The target is a Tsi6 domain-containing protein from Nitrospirillum, or possibly one domain of it.

Target sequence: MSDDDDVHEGVIVPDLIRDALARCRRLREQWPDIATFASVHRQLDYLLKVATDPVADRSRLTDIVIGVQAAREVETIDPDLADLLHTINAWANAWAERLATLK

Starting minibinder: MSLKEEVKEKSIKSIKKFLKENKERLDDFLKENVDNLDIELLKEEQKEKGNFIYFEFVFAVKNKKGKEFFVLSEAEVDKKTKKLRKIKFLV

Predicted complex (target, then binder):
Amino acid sequence: MSDDDDVHEGVIVPDLIRDALARCRRLREQWPDIATFASVHRQLDYLLKVATDPVADRSRLTDIVIGVQAAREVETIDPDLADLLHTINAWANAWAERLATLK
Amino acid sequence: MSLKEEVKEKSIKSIKKFLKENKERLDDFLKENVDNLDIELLKEEQKEKGNFIYFEFVFAVKNKKGKEFFVLSEAEVDKKTKKLRKIKFLV
Repeated sequence: MSDDDDVHEGVIVPDLIRDALARCRRLREQWPDIATFASVHRQLDYLLKVATDPVADRSRLTDIVIGVQAAREVETIDPDLADLLHTINAWANAWAERLATLK
Repeated sequence: MSLKEEVKEKSIKSIKKFLKENKERLDDFLKENVDNLDIELLKEEQKEKGNFIYFEFVFAVKNKKGKEFFVLSEAEVDKKTKKLRKIKFLV
């Protein structure tokens, strides 16, 4: 049908991760004593490498907890960053599941 | 042709279109062969929620050098009309 409203929403994961890193850097400047933001930053650095390097070490994808950190400690401070972290964590989980089935 | 196969084919078409339209935003190994990417369905799940059927796909996308990455997609289909309403995907 010609008026079918197909909405195609593609997201480029490295761009999401870069946006999250930029927000996380600002939070670290504002609250340098909150260890969670440093932890999130390190995990995002790893995930960016996974997303951009086809030979990156993917064995640590199961260690990613940024979704939990988003819900517990980020959502009340920067809800936009929390949304990014949830999306990125879902992506990381899907990769981890796929890699486990490839063995 | 089954509903799943129709949705799969439309999802692959949409992913290819998105990659071609956004070539300059892609990482280097994808850019080289955006027109020649081999896309294969690796995993599928089907869920129903309310008036919609959701097809959740994992696609492998391979360039000519054999390097691959994965695209996760979700297609929402109206249960009554069987029409595809939207596709969301992560590249």

Every structure and outcome here is computed, and none is measured in an experiment.

What happens when the binder takes Phe70Ile, Ile87Leu and Leu90Ile? The design ranks far better and becomes the current lead. Ile70 still lies against the target's helical Trp95 and Arg98, and Leu87 keeps its backbone hydrogen bonds to target Val7 and Glu9. Position 90 changes partners, from target Val11 and Trp91 to Val13, Leu16 and Thr87. All three mutations preserve hydrophobic character, so a closer fit may explain the gain, though none can be credited alone.

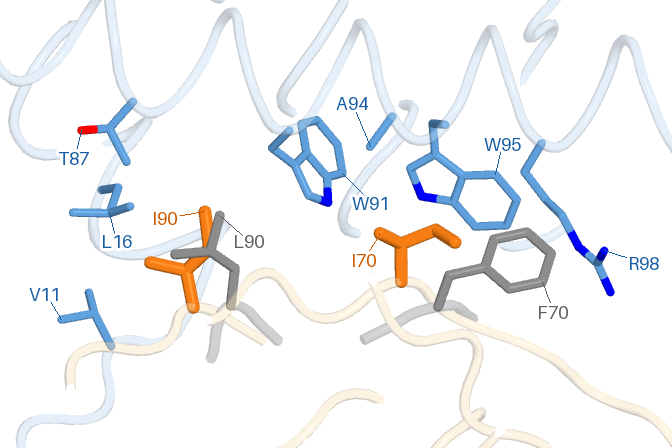
Leu90Ile and Phe70Ile near target Val11, Leu16, Thr87, Trp95 and Arg98, with old side chains gray, new ones orange and target residues blue. In every panel, a dashed line is a polar contact in that particular model; the text follows the consensus of the predictions, so the two can differ.

How does the binder fare with Lys17Pro, Glu68Ser, Ile70Gln and Leu84Phe? Much worse, and the model cannot place it reliably. The mutations remove two salt bridges, from Lys17 to target Asp5 and from Glu68 to target Arg98, and put a polar group where Ile70 meets target Trp95. Proline may also disrupt the binder's first helix.

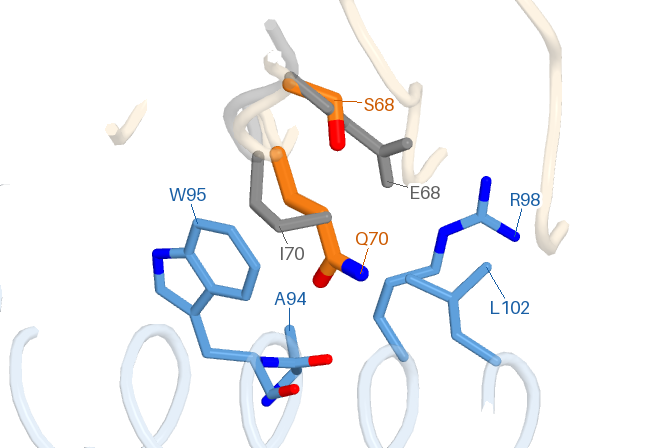
Ile70Gln and Glu68Ser laid onto the current lead's pose, near target Trp95 and Arg98.

What about Ile70Arg with Ile90Ala? This design falls far behind in the prediction, with no dependable binding pose. Arginine would bring a positive charge near target Arg98, while alanine probably cannot fill Ile90's space among target Val13, Leu16 and Thr87. Either could be responsible.

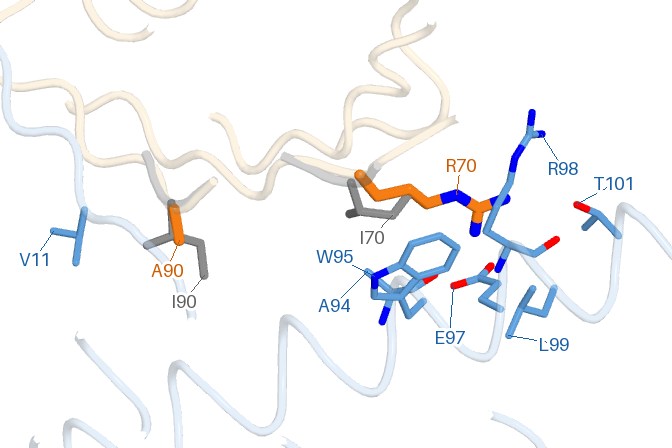
Ile70Arg and Ile90Ala laid onto the current lead's pose, with target Val11, Trp95 and Arg98.

Where do Glu68Arg, Lys83Met and Leu87Val leave the binder? They are computed to be strongly unfavorable, and its position becomes uncertain. Charge reversal is a plausible cause, since Glu68's attraction to target Arg98 would turn into repulsion. Valine also offers target His8 less surface than Leu87 does, while Lys83 has no consistent contact to lose.

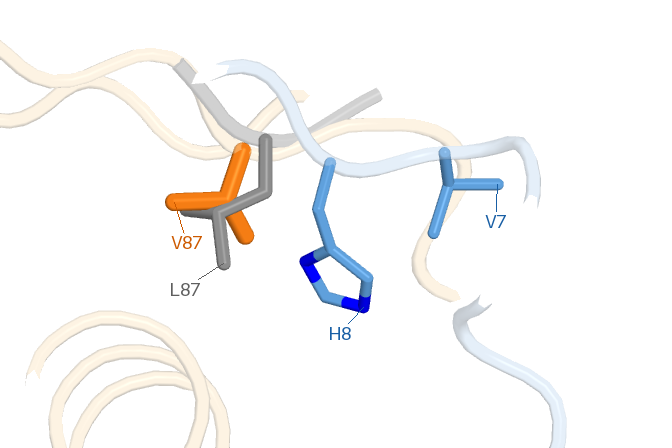
Leu87Val laid onto the current lead's pose, beside target Val7 and His8.

What do Ser14Thr, Val58Met, Glu68Tyr and Val91Trp do together? Computed binding drops sharply, and no trustworthy pose emerges. Glu68's salt bridge is again removed. The binder's Val91 forms backbone hydrogen bonds with target Val11 and Val13, and a bulky tryptophan might crowd that pairing.

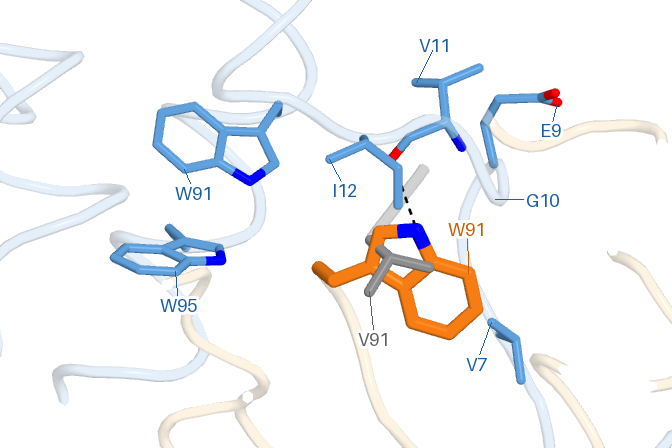
Val91Trp with target Val11, Ile12, Trp91 and Trp95.

Does Lys43Arg alone make a difference? It ranks about the same, so the current lead stays. On the binder's first strand, arginine forms the same salt bridge to target Glu97 as lysine, suggesting that either positive side chain serves.

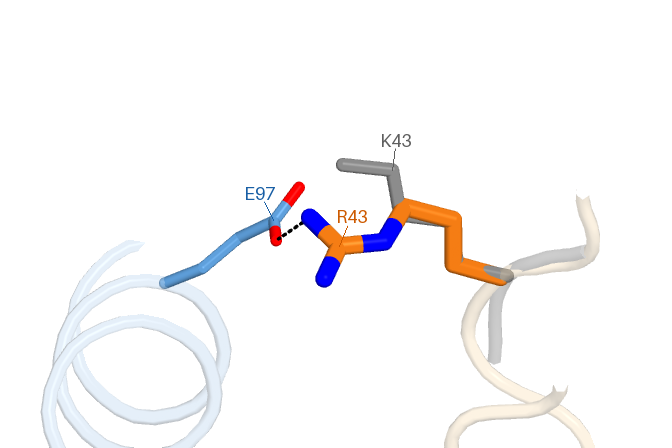
Lys43Arg beside target Glu97.

How about Asp27Leu, in a binder loop? The prediction hardly moves, and the mutation is not kept. Asp27 only grazes target Ala51 and Thr52, and leucine finds no lasting partner. A hydrophobic side chain seems to offer little without a surface to cover.

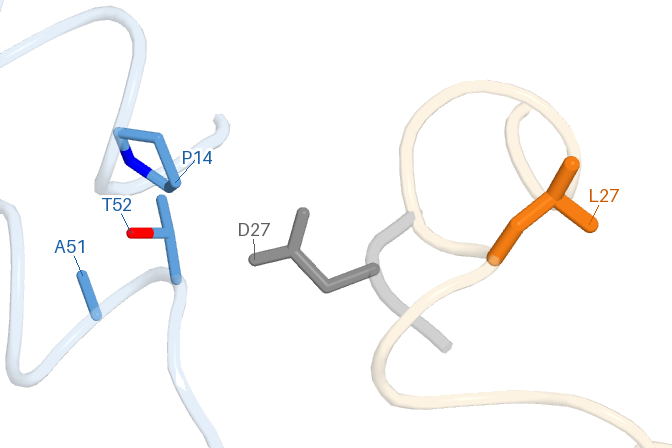
Asp27Leu near target Pro14, Ala51 and Thr52.

What comes of Ser14Thr, Lys17Met, Phe89Tyr and Ile90Val? The design finishes level with the current lead, which is retained. Target His8 loses a hydrogen bond from position 14 and gains one from Tyr89. Met17 gives up the salt bridge to target Asp5, and Val90 touches target Val11 and Thr87, letting go of Val13 and Leu16. Gains and losses may cancel, or each may be small.

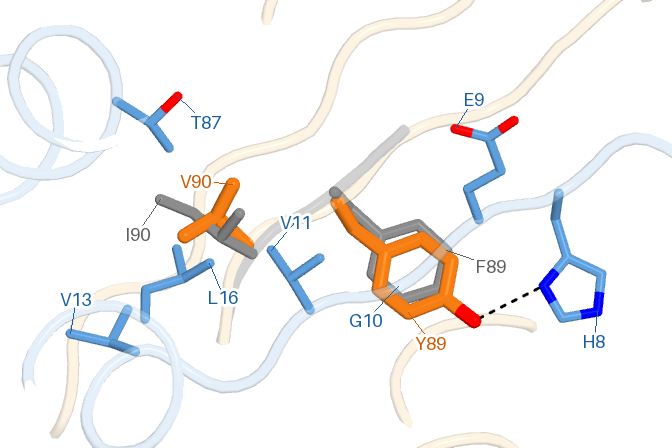
Phe89Tyr and Ile90Val along target His8 to Val11, with Val13, Leu16 and Thr87.

How do Arg25Lys, Lys43Gln and Glu68Pro compare? They rank far worse, leaving the binder without a credible pose. Lysine preserves the charge that Arg25 presents to target Asp15, but the other mutations remove salt bridges to target Glu97 and Arg98. Proline may also distort the binder's third strand.

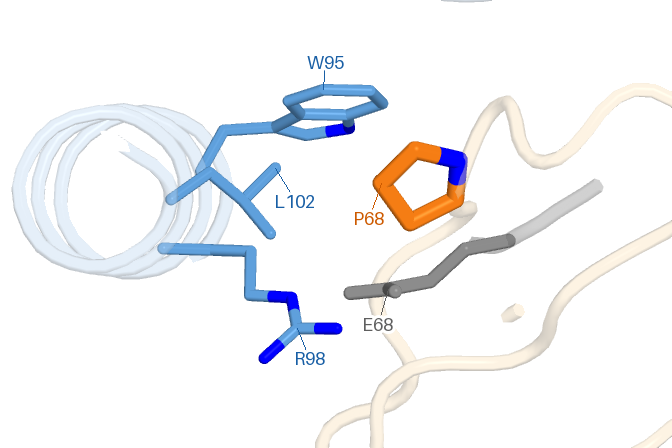
Glu68Pro near target Trp95, Arg98 and Leu102.

What is the effect of Phe18Ala, Lys43Gln and Leu87Phe? They are predicted to weaken binding greatly, and the docking is unreliable. Alanine removes the ring that covers target Gly10 and Ile12, glutamine drops the charge facing target Glu97, and phenylalanine adds bulk beside target His8. Their separate costs cannot be told apart.

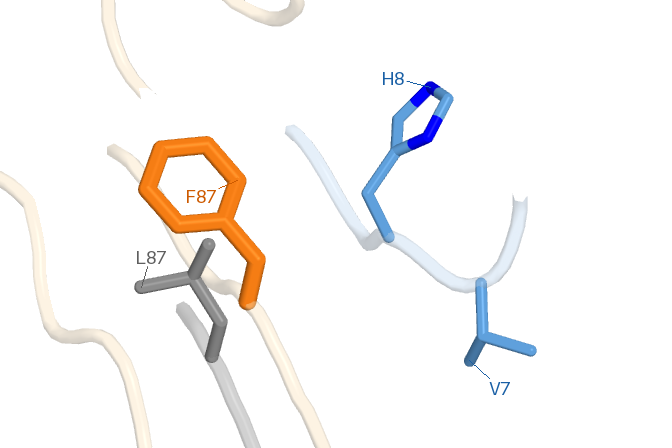
Leu87Phe beside target Val7 and His8.

And Phe18Met by itself? It comes out behind in the prediction. From the binder's first helix, methionine still reaches target Gly10 and Ile12 and even adds Val11, but binder Ser14 loses its hydrogen bond to target His8 and binder Arg25 slips off Ile12. Glycine leaves a strand's face exposed, and a flat, rigid ring may cover it better than a flexible chain.

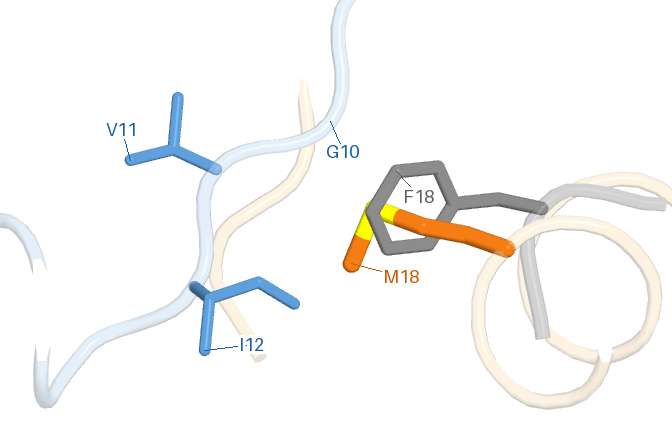
Phe18Met over target Gly10, Val11 and Ile12.

What follows from Phe18Val, Arg25Ser and Leu26Gln? Computed binding goes down a long way. Val18 reaches only target Gly10, and neither Ser25 nor Gln26 holds a contact. All three original side chains touch target Ile12, so stripping that cover, along with Arg25's salt bridge to target Asp15, probably outweighs binder Asn22's new contact with Ile12.

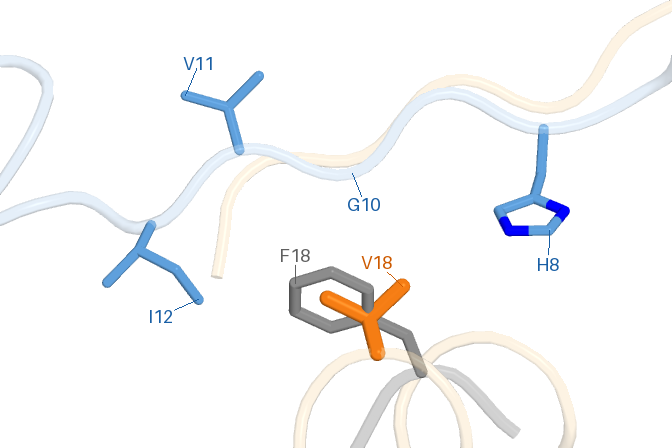
Phe18Val with target His8, Gly10, Val11 and Ile12.

Do Glu40Ala and Phe89Tyr shift the ranking? Not appreciably, and neither is carried forward. Tyr89 reproduces phenylalanine's contacts with target Glu9 to Val11. Ala40 loses a salt bridge to target Arg98, which may be affordable because binder Glu68 can also pair with that arginine.

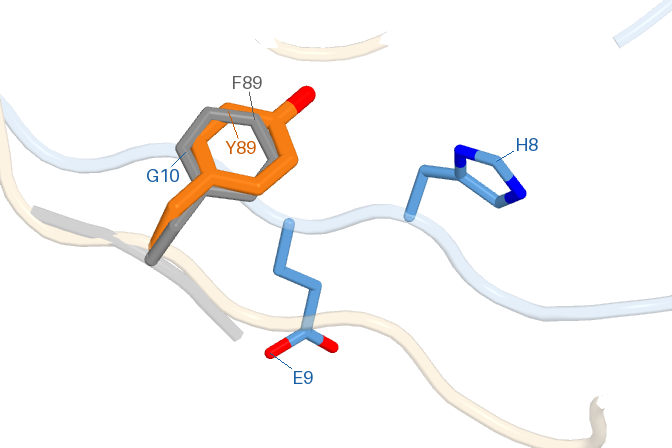
Phe89Tyr beside target His8, Glu9 and Gly10.

What does Lys67Tyr do on the binder's third strand? It is predicted to strengthen binding, and this design becomes the current lead. Lysine merely brushes Pro54 in a target loop, whereas tyrosine rests against it, and binder Asp27 and Phe29 now meet target Thr52. Binder Lys62 also no longer sits close to the like-charged target Arg98. Better coverage of the loop may help, as may having less positive charge nearby.

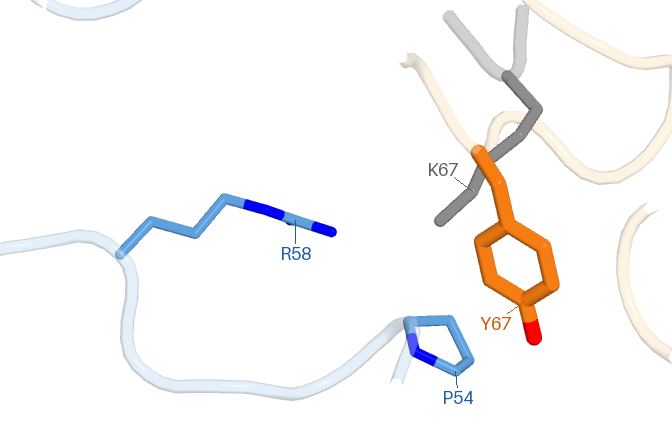
Lys67Tyr near target Pro54 and Arg58.

How does the pair Tyr67Gln and Val91Ala perform? It ranks better and takes over as the current lead. Gln67 keeps the contact with target Pro54, so an aromatic ring appears unnecessary there. Ala91 retains the backbone bonds to target Val11 and Val13, while binder Asp28 and Phe29 gain contacts with target Pro54 and Asp53, respectively. A smaller residue at 91 may let the binder settle closer, but its effect is not isolated.

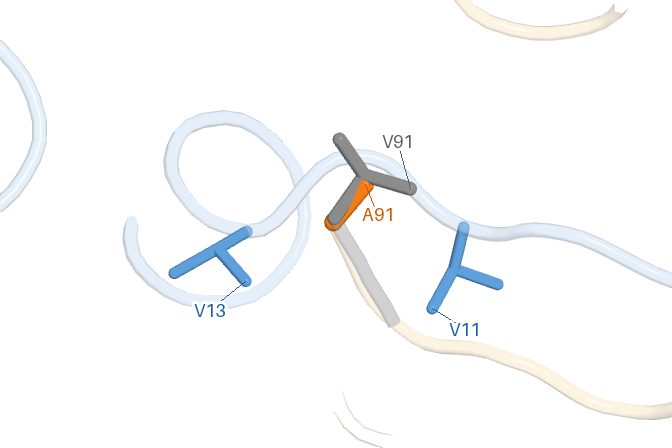
Val91Ala beside target Val11 and Val13.

What happens with Lys17Arg and Phe89Arg? The pair is computed to be highly unfavorable. Arg17 loses lysine's salt bridge to target Asp5, and Arg89 loses both the contact with target His8 and the backbone bonding to target Glu9. Since an earlier design gives up the Asp5 bridge without falling behind, frayed strand pairing looks the likelier cause.

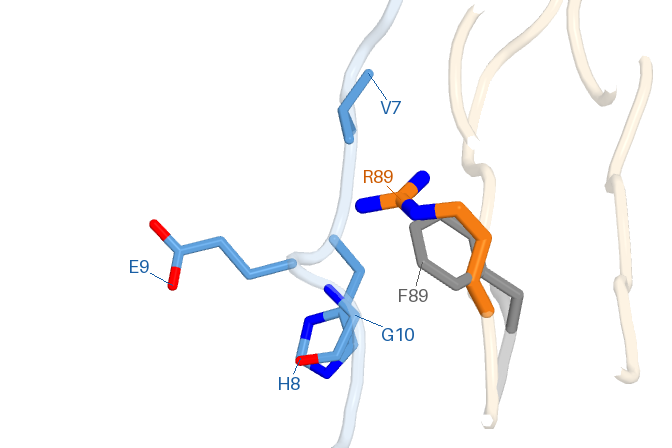
Phe89Arg along target Val7, His8, Glu9 and Gly10.

Where does a design with Phe29Tyr, Leu42Ala, Phe69Tyr and Phe89Ile land? It comes out ahead in the prediction and becomes the current lead. Tyr69 extends its reach from target Trp95 to Ala51 and Trp91, a possible source of the gain. Ile89, a good strand former, keeps the backbone bonds to target Glu9 and Val11 despite losing the ring's contacts with His8 and Gly10. Tyr29 keeps target Pro54 but leaves Thr52 and Asp53, and Ala42 still touches target Arg98.

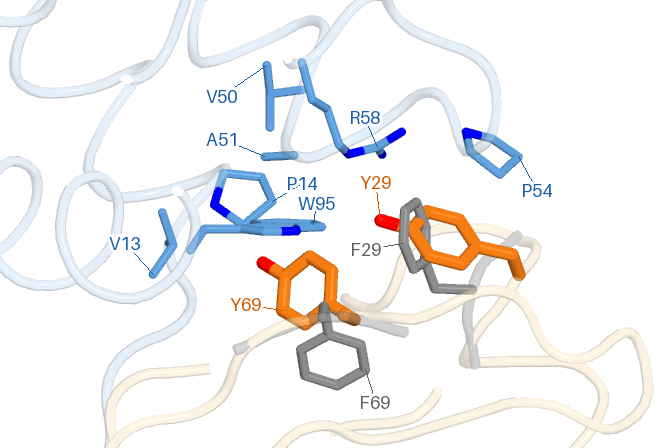
Phe29Tyr and Phe69Tyr near target Val50, Ala51, Pro54 and Trp95.

Does Asp27Glu change anything? The ranking is essentially unchanged, so the current lead stands. The longer side chain loses contact with target Thr52. Binder Tyr29 gains a hydrogen bond to the backbone of target Val50, while binder Arg25 loses its salt bridge to target Asp15, and these shifts may offset each other.

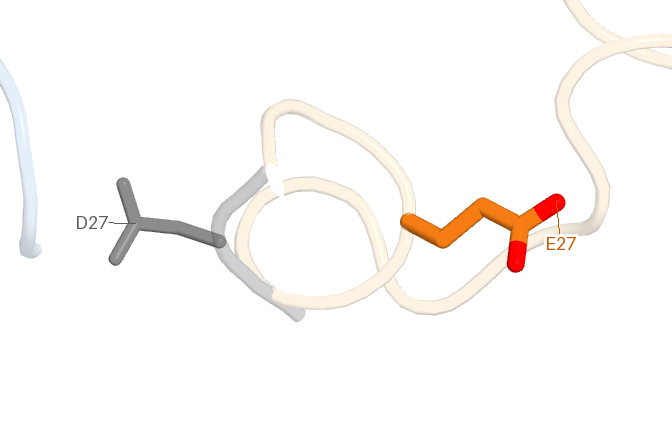
Asp27Glu, with the earlier binder laid onto the new pose and no target residue close enough to draw.

The best design overall ranks far better than the start and has a confidently predicted interface. It carries Phe29Tyr, Leu42Ala, Lys67Gln, Phe69Tyr, Phe70Ile, Ile87Leu, Phe89Ile, Leu90Ile and Val91Ala.

Final sequence: MSLKEEVKEKSIKSIKKFLKENKERLDDYLKENVDNLDIELAKEEQKEKGNFIYFEFVFAVKNKKGQEYIVLSEAEVDKKTKKLRKLKIIA

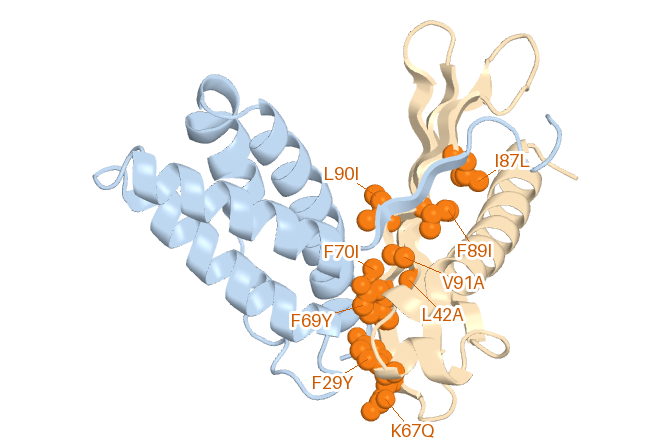
The whole final complex, with the target pale blue, the binder pale orange and side chains that differ from the start as orange spheres.

The predictions favor a binder whose strand at positions 87 to 91 pairs, backbone to backbone, with the target from Val7 to Val13. Leucine suits binder position 87, a hydrophobic or aromatic residue suits 89, isoleucine suits 90 and a small residue suits 91. The binder's Phe18 has the most direct support, covering target Gly10 to Ile12, where even methionine ranks worse.

On the target's helical face, the favored design sets Tyr69, Ile70 and Leu72 against the patch around target Trp91 and Trp95. Neutral binder residues at 29 and 67 cover target Pro54. Opposite charges border these surfaces: binder Arg25 faces target Asp15, lysine or arginine at 43 faces Glu97, and Glu68 faces Arg98. Binder positions 27 and 40 appear more forgiving.

The predictions argue against shrinking binder Phe18, placing polar or charged residues at 70, arginine at 89 or tryptophan at 91, and removing the charge at 43 or 68. Each of those changes appears only alongside other mutations, so these warnings remain inferences.